A binder for this site must cover a small hydrophobic patch of alanine and leucine while accommodating the charged and polar side chains around it. Burying nonpolar surface is generally favorable, but taking water away from a charge is costly unless a partner replaces it. The site is mostly helical and belongs to a bacterial protein annotated as thioesterase putative domain-containing protein.

Target sequence: MPAPTPQALQDYLHAHIPLSKAMAVEVKTASPQGVCLAAPLAPNINHRDTVFGGSASAVAILSAWALLHVSLLDANIKARLVIQKNSMSYDLPMPGEFSAEAAAPSPEKWQRFLATLLKHKRARISIQSVLNCEGQQAGRFEGDFVAVILQ

Starting minibinder, 93 residues: NDYEEILTDELLEQIYQAAEASKNFRGALLLIFFYVIIDDPKLKKWAKKKSPKELRKALRKDFARMFKLNGKPVSDELLDSLADDLVKMIKNA

In silico complex, binder last:
Amino acid sequence: MPAPTPQALQDYLHAHIPLSKAMAVEVKTASPQGVCLAAPLAPNINHRDTVFGGSASAVAILSAWALLHVSLLDANIKARLVIQKNSMSYDLPMPGEFSAEAAAPSPEKWQRFLATLLKHKRARISIQSVLNCEGQQAGRFEGDFVAVILQ
Amino acid sequence: NDYEEILTDELLEQIYQAAEASKNFRGALLLIFFYVIIDDPKLKKWAKKKSPKELRKALRKDFARMFKLNGKPVSDELLDSLADDLVKMIKNA
């Protein structure tokens, strides 16, 4: 099955994860090669007029989750995805619109993940995402996800 | 036997389908099947004990079965190439 368009993925996120709508998350790109999510400052503002760290973490999590979601759909695999653990580095304040860009894992890591998932119906994989604001990298995310075959 | 119980038709069909999604079908087919074997202690032990010739013959049959289960034609040249490469990957692991 083909990966969803950015608009289709955005509609899905907003419908099934209401917080993504409250944060006004926009899907900029969506493919197995990478997912980029953006969000405006206003609904995500803190008391110092920069992005609230909780919103930054949430958008980063969503970008990595969406990358795996799109990649599994592209591979015609129906699986439930849950995050097991993650870390965030808040390197620079973000005084405006920000984005989280999740990068595809290496082909070796991805293919090993698929081998485990298909054989054991459950597999773990780490995804990294980079937060950007005003053309600069402002943060780094790494999340460990578990996929479980639905059928 | 254990080999057939682990490498079921369902698993073989799914390996092929997962590889089909990749930009590099041949490379993905090799890597996914490689990890299915190497990350299973029973399959790894079985594969390491087989001579290269015996292993090649078994893996060639598995590849042929993957294409057949998915209704796809495959040449003897491709089957030989896949089996040769996977034997090398397994024996070097």

All structures and binding effects here are computed rather than measured, and they may be mistaken. Each design is made from and compared with the working design, the best so far, which begins as the starting minibinder.

If I32Q and Y35L were the only differences from the working design, would binding remain the same?

Prediction: No, it would fall sharply. On binder helix 2, Ile32 rests against target Gln111 and Ala115, while Tyr35 hydrogen-bonds to target Glu108 and lies against Arg112. The variant has no reliable bound structure. Making one side chain polar and removing the other's ring and hydroxyl could each contribute.

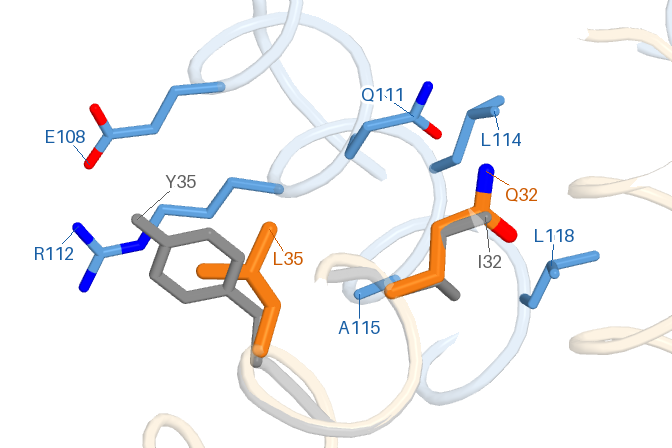
Y35L and I32Q overlaid on the earlier pose, with old side chains gray, new ones orange and target residues, including Glu108, Gln111 and Ala115, blue. Dashes in these pictures mark polar contacts in a single prediction; the description keeps to bonds found in a majority of the models.

Would you keep the K23G, Y35W, L43Q variant or drop it?

Prediction: Drop it; binding suffers greatly. Binder Lys23, in a loop, and Leu43, on helix 3, only graze target Gln33 and Lys119, respectively. With no dependable pose for the variant, suspicion falls on Y35W: tryptophan is aromatic, but bulkier than tyrosine and without its hydroxyl.

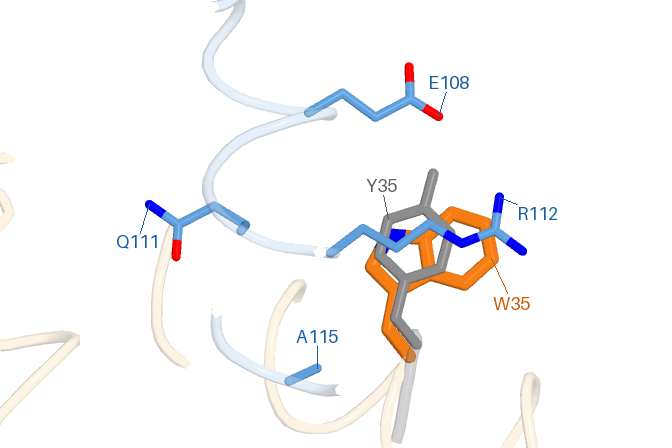
Y35W beside target Glu108, Gln111, Arg112 and Ala115.

Is binding to the target lower or higher after K23Y, A28G and Y35Q?

Prediction: Much lower. The binder can no longer be placed with confidence. Its Lys23 and Ala28 have little contact to lose, whereas glutamine probably cannot replace the broad ring of Tyr35. Glycine at position 28 may also loosen helix 2.

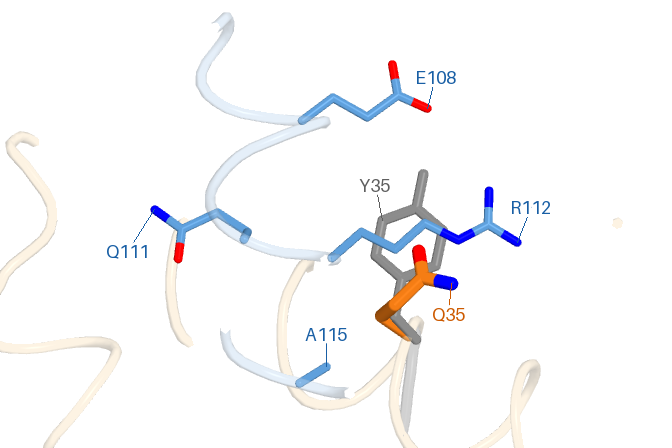
Y35Q overlaid on the earlier pose, near target Glu108 and Arg112.

With Q17G, A18V and A21D as the only differences, would binding remain the same?

Prediction: No, it would decrease greatly. All three positions on binder helix 1 face target Ala75, with Ala21 making the firmest contact. No clear pose emerges. Aspartate may be repelled by nearby target Asp74, and both glycine and valine are poor helix formers.

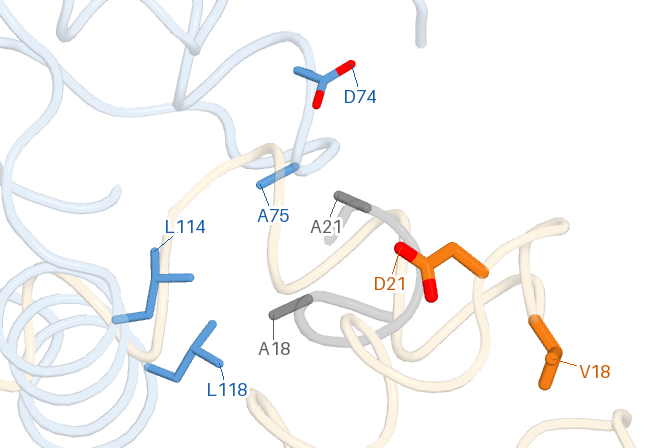
A18V and A21D overlaid on the earlier pose, near target Asp74, Ala75, Leu114 and Leu118.

Would you keep or drop the design with L7N, E13R and A58K?

Prediction: Keep it; binding improves. These binder positions, in a loop, helix 1 and helix 4, make no lasting target contact before or after, so contacts do not explain the gain. All three substitutions enter the working design.

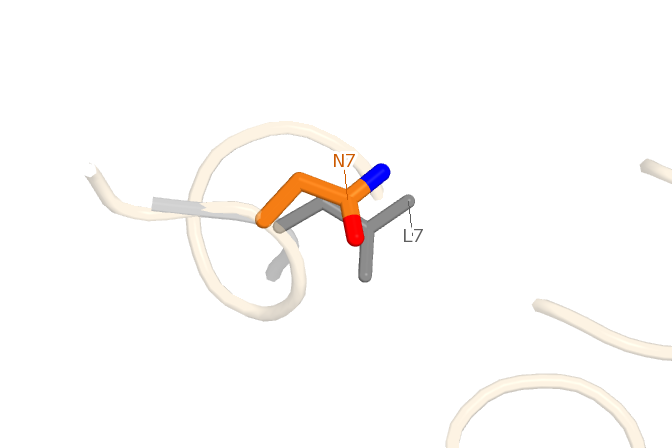
L7N, with no target residue near enough to be drawn.

Is binding lower or higher after Q14I and D39L?

Prediction: Far lower. Binder Gln14, on helix 1, leans on target Leu118, and Asp39, on helix 2, forms a salt bridge with target Arg112. Leucine cannot pair with that charge, which may explain why the variant has no settled pose, though Q14I could share the blame.

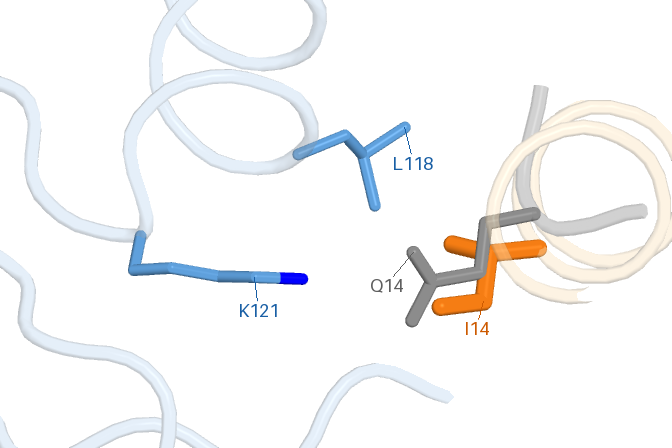
Q14I beside target Leu118 and Lys121.

If only L11E and L31G were introduced, would binding remain the same?

Prediction: No, it would increase greatly. On binder helix 1, Leu11 touches target Leu118 and Lys119; Glu11 gives up the first contact but adds a salt bridge to the lysine. On helix 2, Gly31 loses most of leucine's contact with target Gln111. Meanwhile, binder Tyr35, Asp39 and Lys23 gain packing against target Gln111, Arg112 and Gln33, respectively. Removing bulk may let helix 2 settle closer, although neither substitution is tested alone. Both are carried forward.

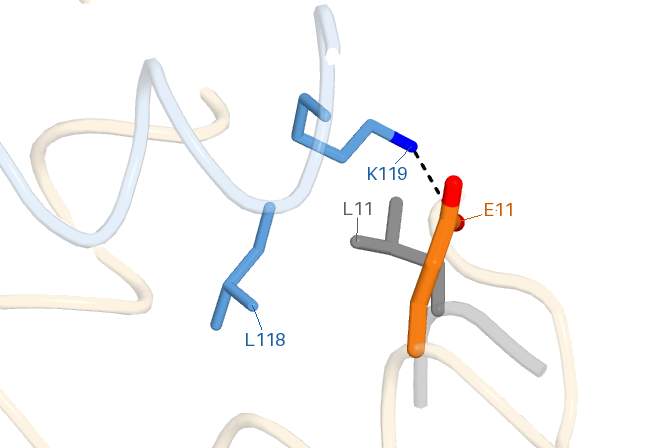
L11E beside target Leu118 and Lys119.

Would you keep the E11M, A18W variant or drop it?

Prediction: Drop it; binding suffers. Where binder Ala18 only brushes the surface, tryptophan reaches target Ile77, Leu114, Leu117, Leu118 and Ile149. Binder Met11 also meets Leu118. However, target Lys119 loses its salt bridge with Glu11, a backbone hydrogen bond with binder Ile6 and packing with Val36, pairing instead with binder Asp40. The extra hydrophobic contact apparently does not repay the rearrangement.

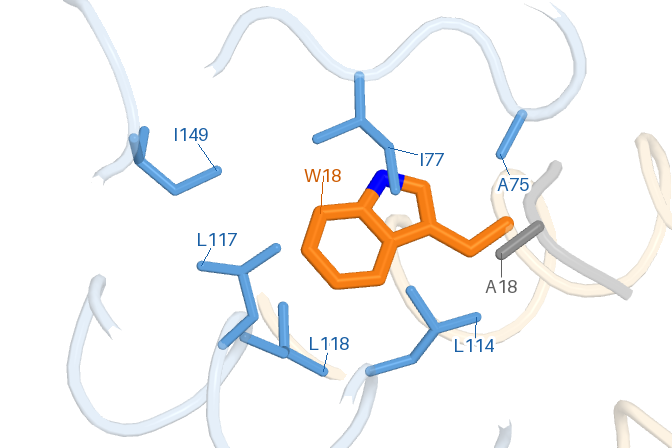
A18W among target Ile77, Leu114, Leu117, Leu118 and Ile149.

Is binding lower or higher after I32K and D39E?

Prediction: Much lower. In the working design, Ile32 covers target Gln111, Leu114 and Ala115, and lysine would bring a charge onto this largely nonpolar spot. Glutamate at binder position 39 keeps the charge that suits target Arg112 but changes its reach. Without a trustworthy pose, both explanations are inferences.

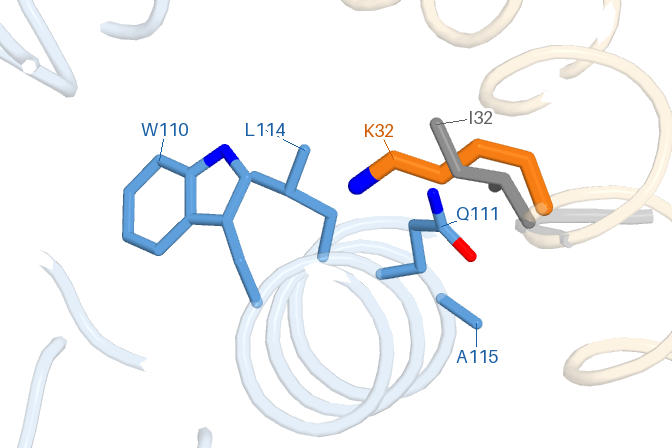
I32K overlaid on the earlier pose, near target Trp110, Gln111, Leu114 and Ala115.

If N7L, E11L and R13E were the only differences, would binding remain the same?

Prediction: Yes, about the same. Binder Asn7, which hydrogen-bonds to target Lys119 in the working design, loses that bond, and the Glu11 salt bridge goes too. In apparent compensation, Leu11 lies against target Leu118 and Lys119, and binder Asp40 pairs with the lysine. Position 13 stays out of contact. These reversions leave only L31G and A58K, suggesting that this pair can sustain the gains so far. The working design is unchanged.

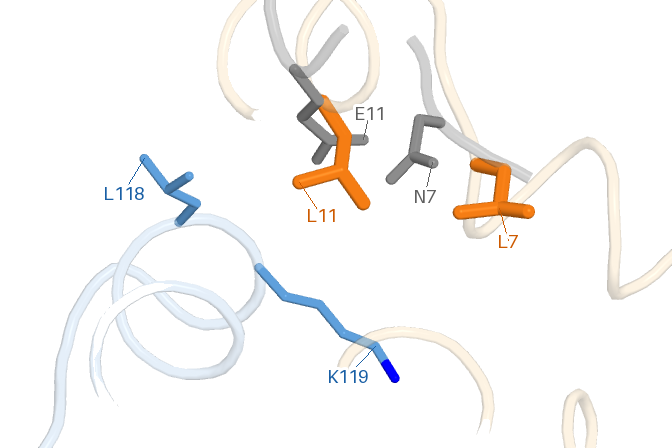
E11L and N7L beside target Leu118 and Lys119.

Would you keep or drop the design with E11Y and I32Y?

Prediction: Drop it; binding suffers badly. No convincing bound arrangement appears. Tyrosine cannot reproduce the salt bridge from binder Glu11 to target Lys119, and its ring may be too large for the space Ile32 fills over target Ala115.

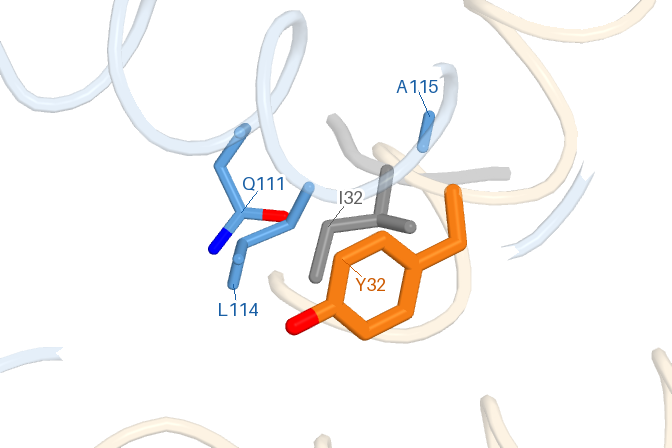
I32Y beside target Gln111, Leu114 and Ala115.

Is binding lower or higher after N7R and E11V?

Prediction: Far lower. Binder Arg7 finds no steady partner, and Val11 only skims target Leu118. Target Lys119 loses its contacts with binder positions 6, 7, 11 and 36, while gaining Asp40. A similar exchange is tolerated with Leu11, so valine's shorter reach, or arginine's charge near the lysine, may make the difference.

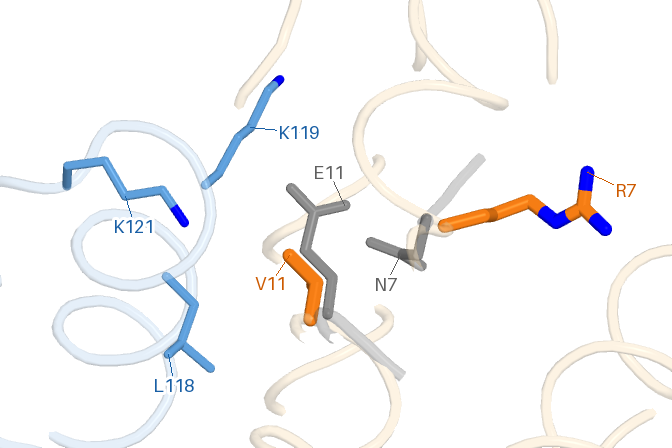
E11V and N7R near target Leu118, Lys119 and Lys121.

With K23F, I32V and D39T as the only differences, would binding remain the same?

Prediction: No, it would drop steeply. The variant's placement is uncertain. Valine trims a carbon from the binder's contact around target Ala115, threonine cannot form a salt bridge with target Arg112, and phenylalanine replaces the lysine touching target Gln33. Their separate costs are unknown.

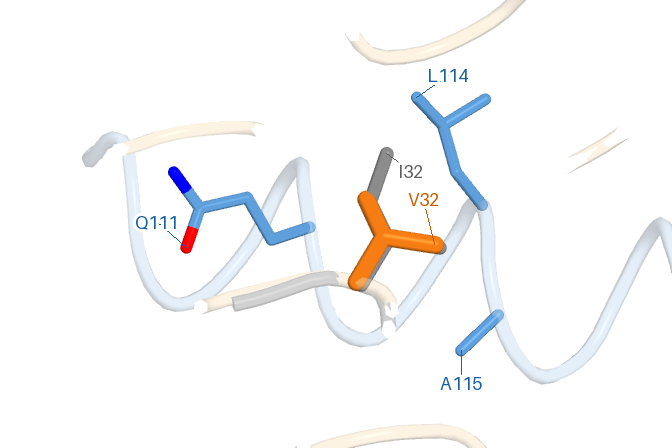
I32V overlaid on the earlier pose, near target Gln111, Leu114 and Ala115.

Would you keep the Q14K, Y35N, K88E variant or drop it?

Prediction: Drop it; binding weakens greatly. No reliable pose remains. Asparagine is probably too short to span target Glu108, Gln111 and Arg112 as binder Tyr35 does. Binder Lys14 would also put positive charge near target Lys121, while position 88, on helix 5, has no steady contact to lose.

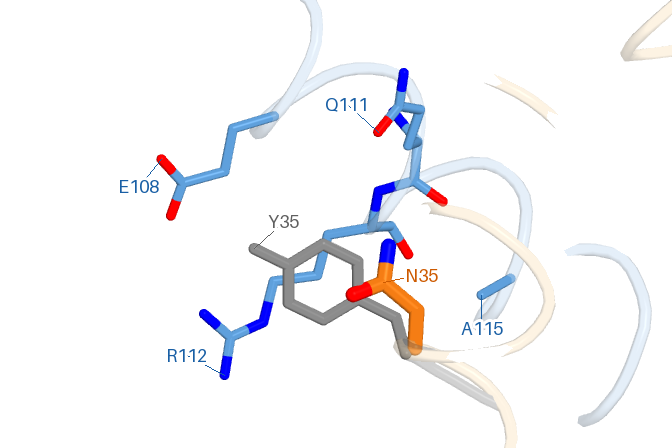
Y35N overlaid on the earlier pose, near target Glu108, Gln111 and Arg112.

Is binding lower or higher after I32L and D62N?

Prediction: Much lower. Binder Leu32 still touches target Gln111, Leu114 and Ala115, position 62 on helix 4 stays off the interface, and only the packing of binder Ala21 against target Asp74 disappears. Contacts hardly explain so large a loss. Isoleucine's exact shape may matter, but an effect of D62N cannot be excluded.

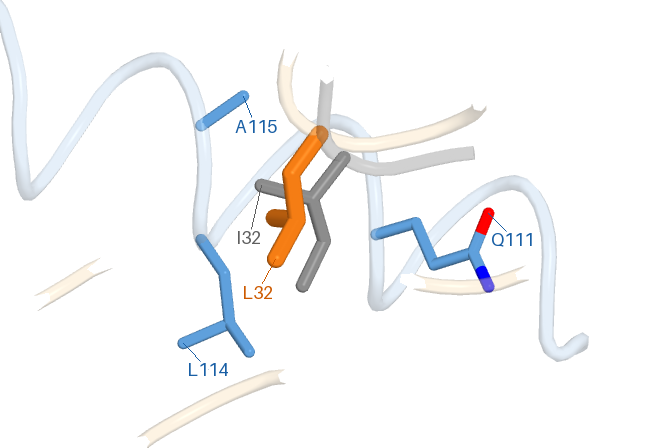
I32L beside target Gln111, Leu114 and Ala115.

If only N7F, K23S and V36L were introduced, would binding remain the same?

Prediction: No, it would decrease sharply. On binder helix 2, Val36 touches target Ala115 and Lys119, whereas leucine keeps only Ala115. Lys119 also loses its bonds to binder positions 6, 7 and 11 and turns to Asp40, and binder Ser23 lets go of target Gln33. Disruption around the lysine is a plausible cause.

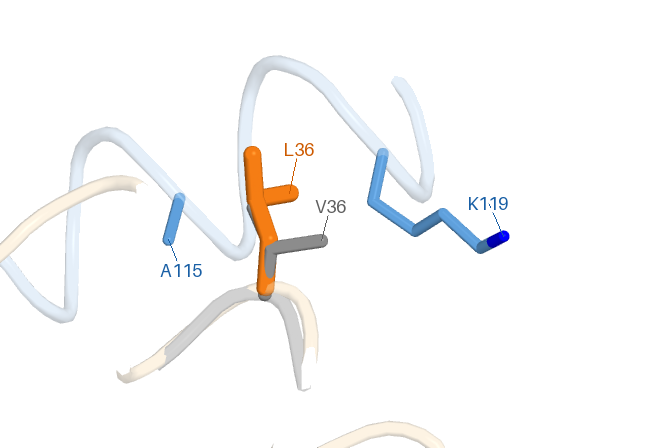
V36L beside target Ala115 and Lys119.

Would you keep or drop the design with E20Q, K23G and K53E?

Prediction: Either way; binding hardly shifts. Binder positions 20 and 53, on helices 1 and 4, have no stable target contact in either form. Gly23 loses the contact with target Gln33, which therefore seems dispensable. The working design stays as it is.

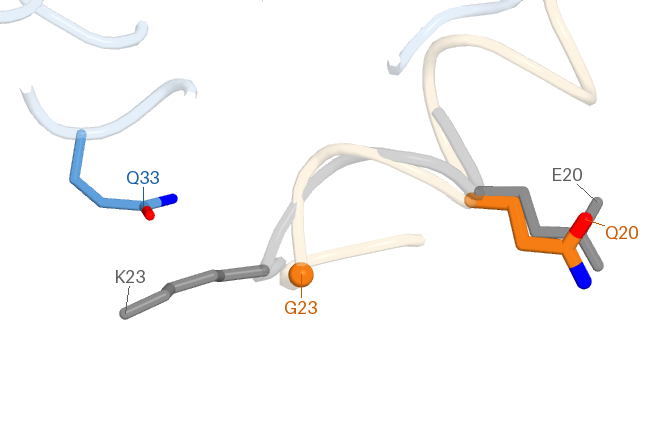
K23G and E20Q near target Gln33.

Is binding lower or higher after E11I, K23G and G31Q?

Prediction: Far lower. Binder Ile11 loses the salt bridge and only grazes target Leu118 and Lys119, and binder Val36 also leaves that lysine. Gln31 adds contact with target Gln111, but may prop helix 2 away. Since K23G is tolerated in the previous design, the other two substitutions are likelier causes.

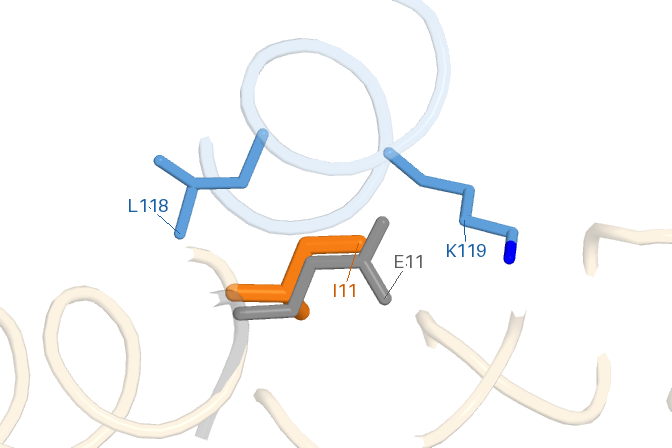
E11I beside target Leu118 and Lys119.

The best design overall carries L7N, L11E, E13R, L31G and A58K. It is predicted to bind far better than the start, with a confidently modelled interface.

Final sequence: NDYEEINTDEELRQIYQAAEASKNFRGALLGIFFYVIIDDPKLKKWAKKKSPKELRKKLRKDFARMFKLNGKPVSDELLDSLADDLVKMIKNA

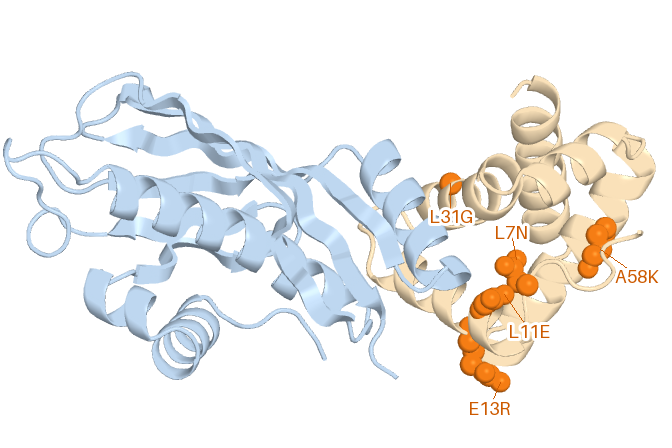
The final complex, with the target pale blue, the binder pale orange and side chains that differ from the start as orange spheres.

The predictions favor an interface built on binder helix 2: isoleucine at 32 over target Gln111, Leu114 and Ala115; tyrosine at 35 hydrogen-bonding to Glu108; compact valine at 36 against Ala115 and Lys119; and aspartate at 39 pairing with Arg112. Every design that alters one of these four fares far worse, even with similar side chains, though always alongside other substitutions. Neighboring position 31 appears to benefit from glycine's lack of bulk.

Binder helix 1 supports this core, with Gln14 on target Leu118 and a small Ala21 against target Asp74. Target Lys119 is held by binder Glu11, Asn7 and the Ile6 backbone, although Leu11 packing with an Asp40 salt bridge is predicted to serve about equally well.

The predictions argue against polar, charged or reshaped side chains at binder position 32, replacing Tyr35 or Asp39, and beta-branched valine or isoleucine at 11. They favor a close fit with well-partnered charges over simply adding hydrophobic bulk.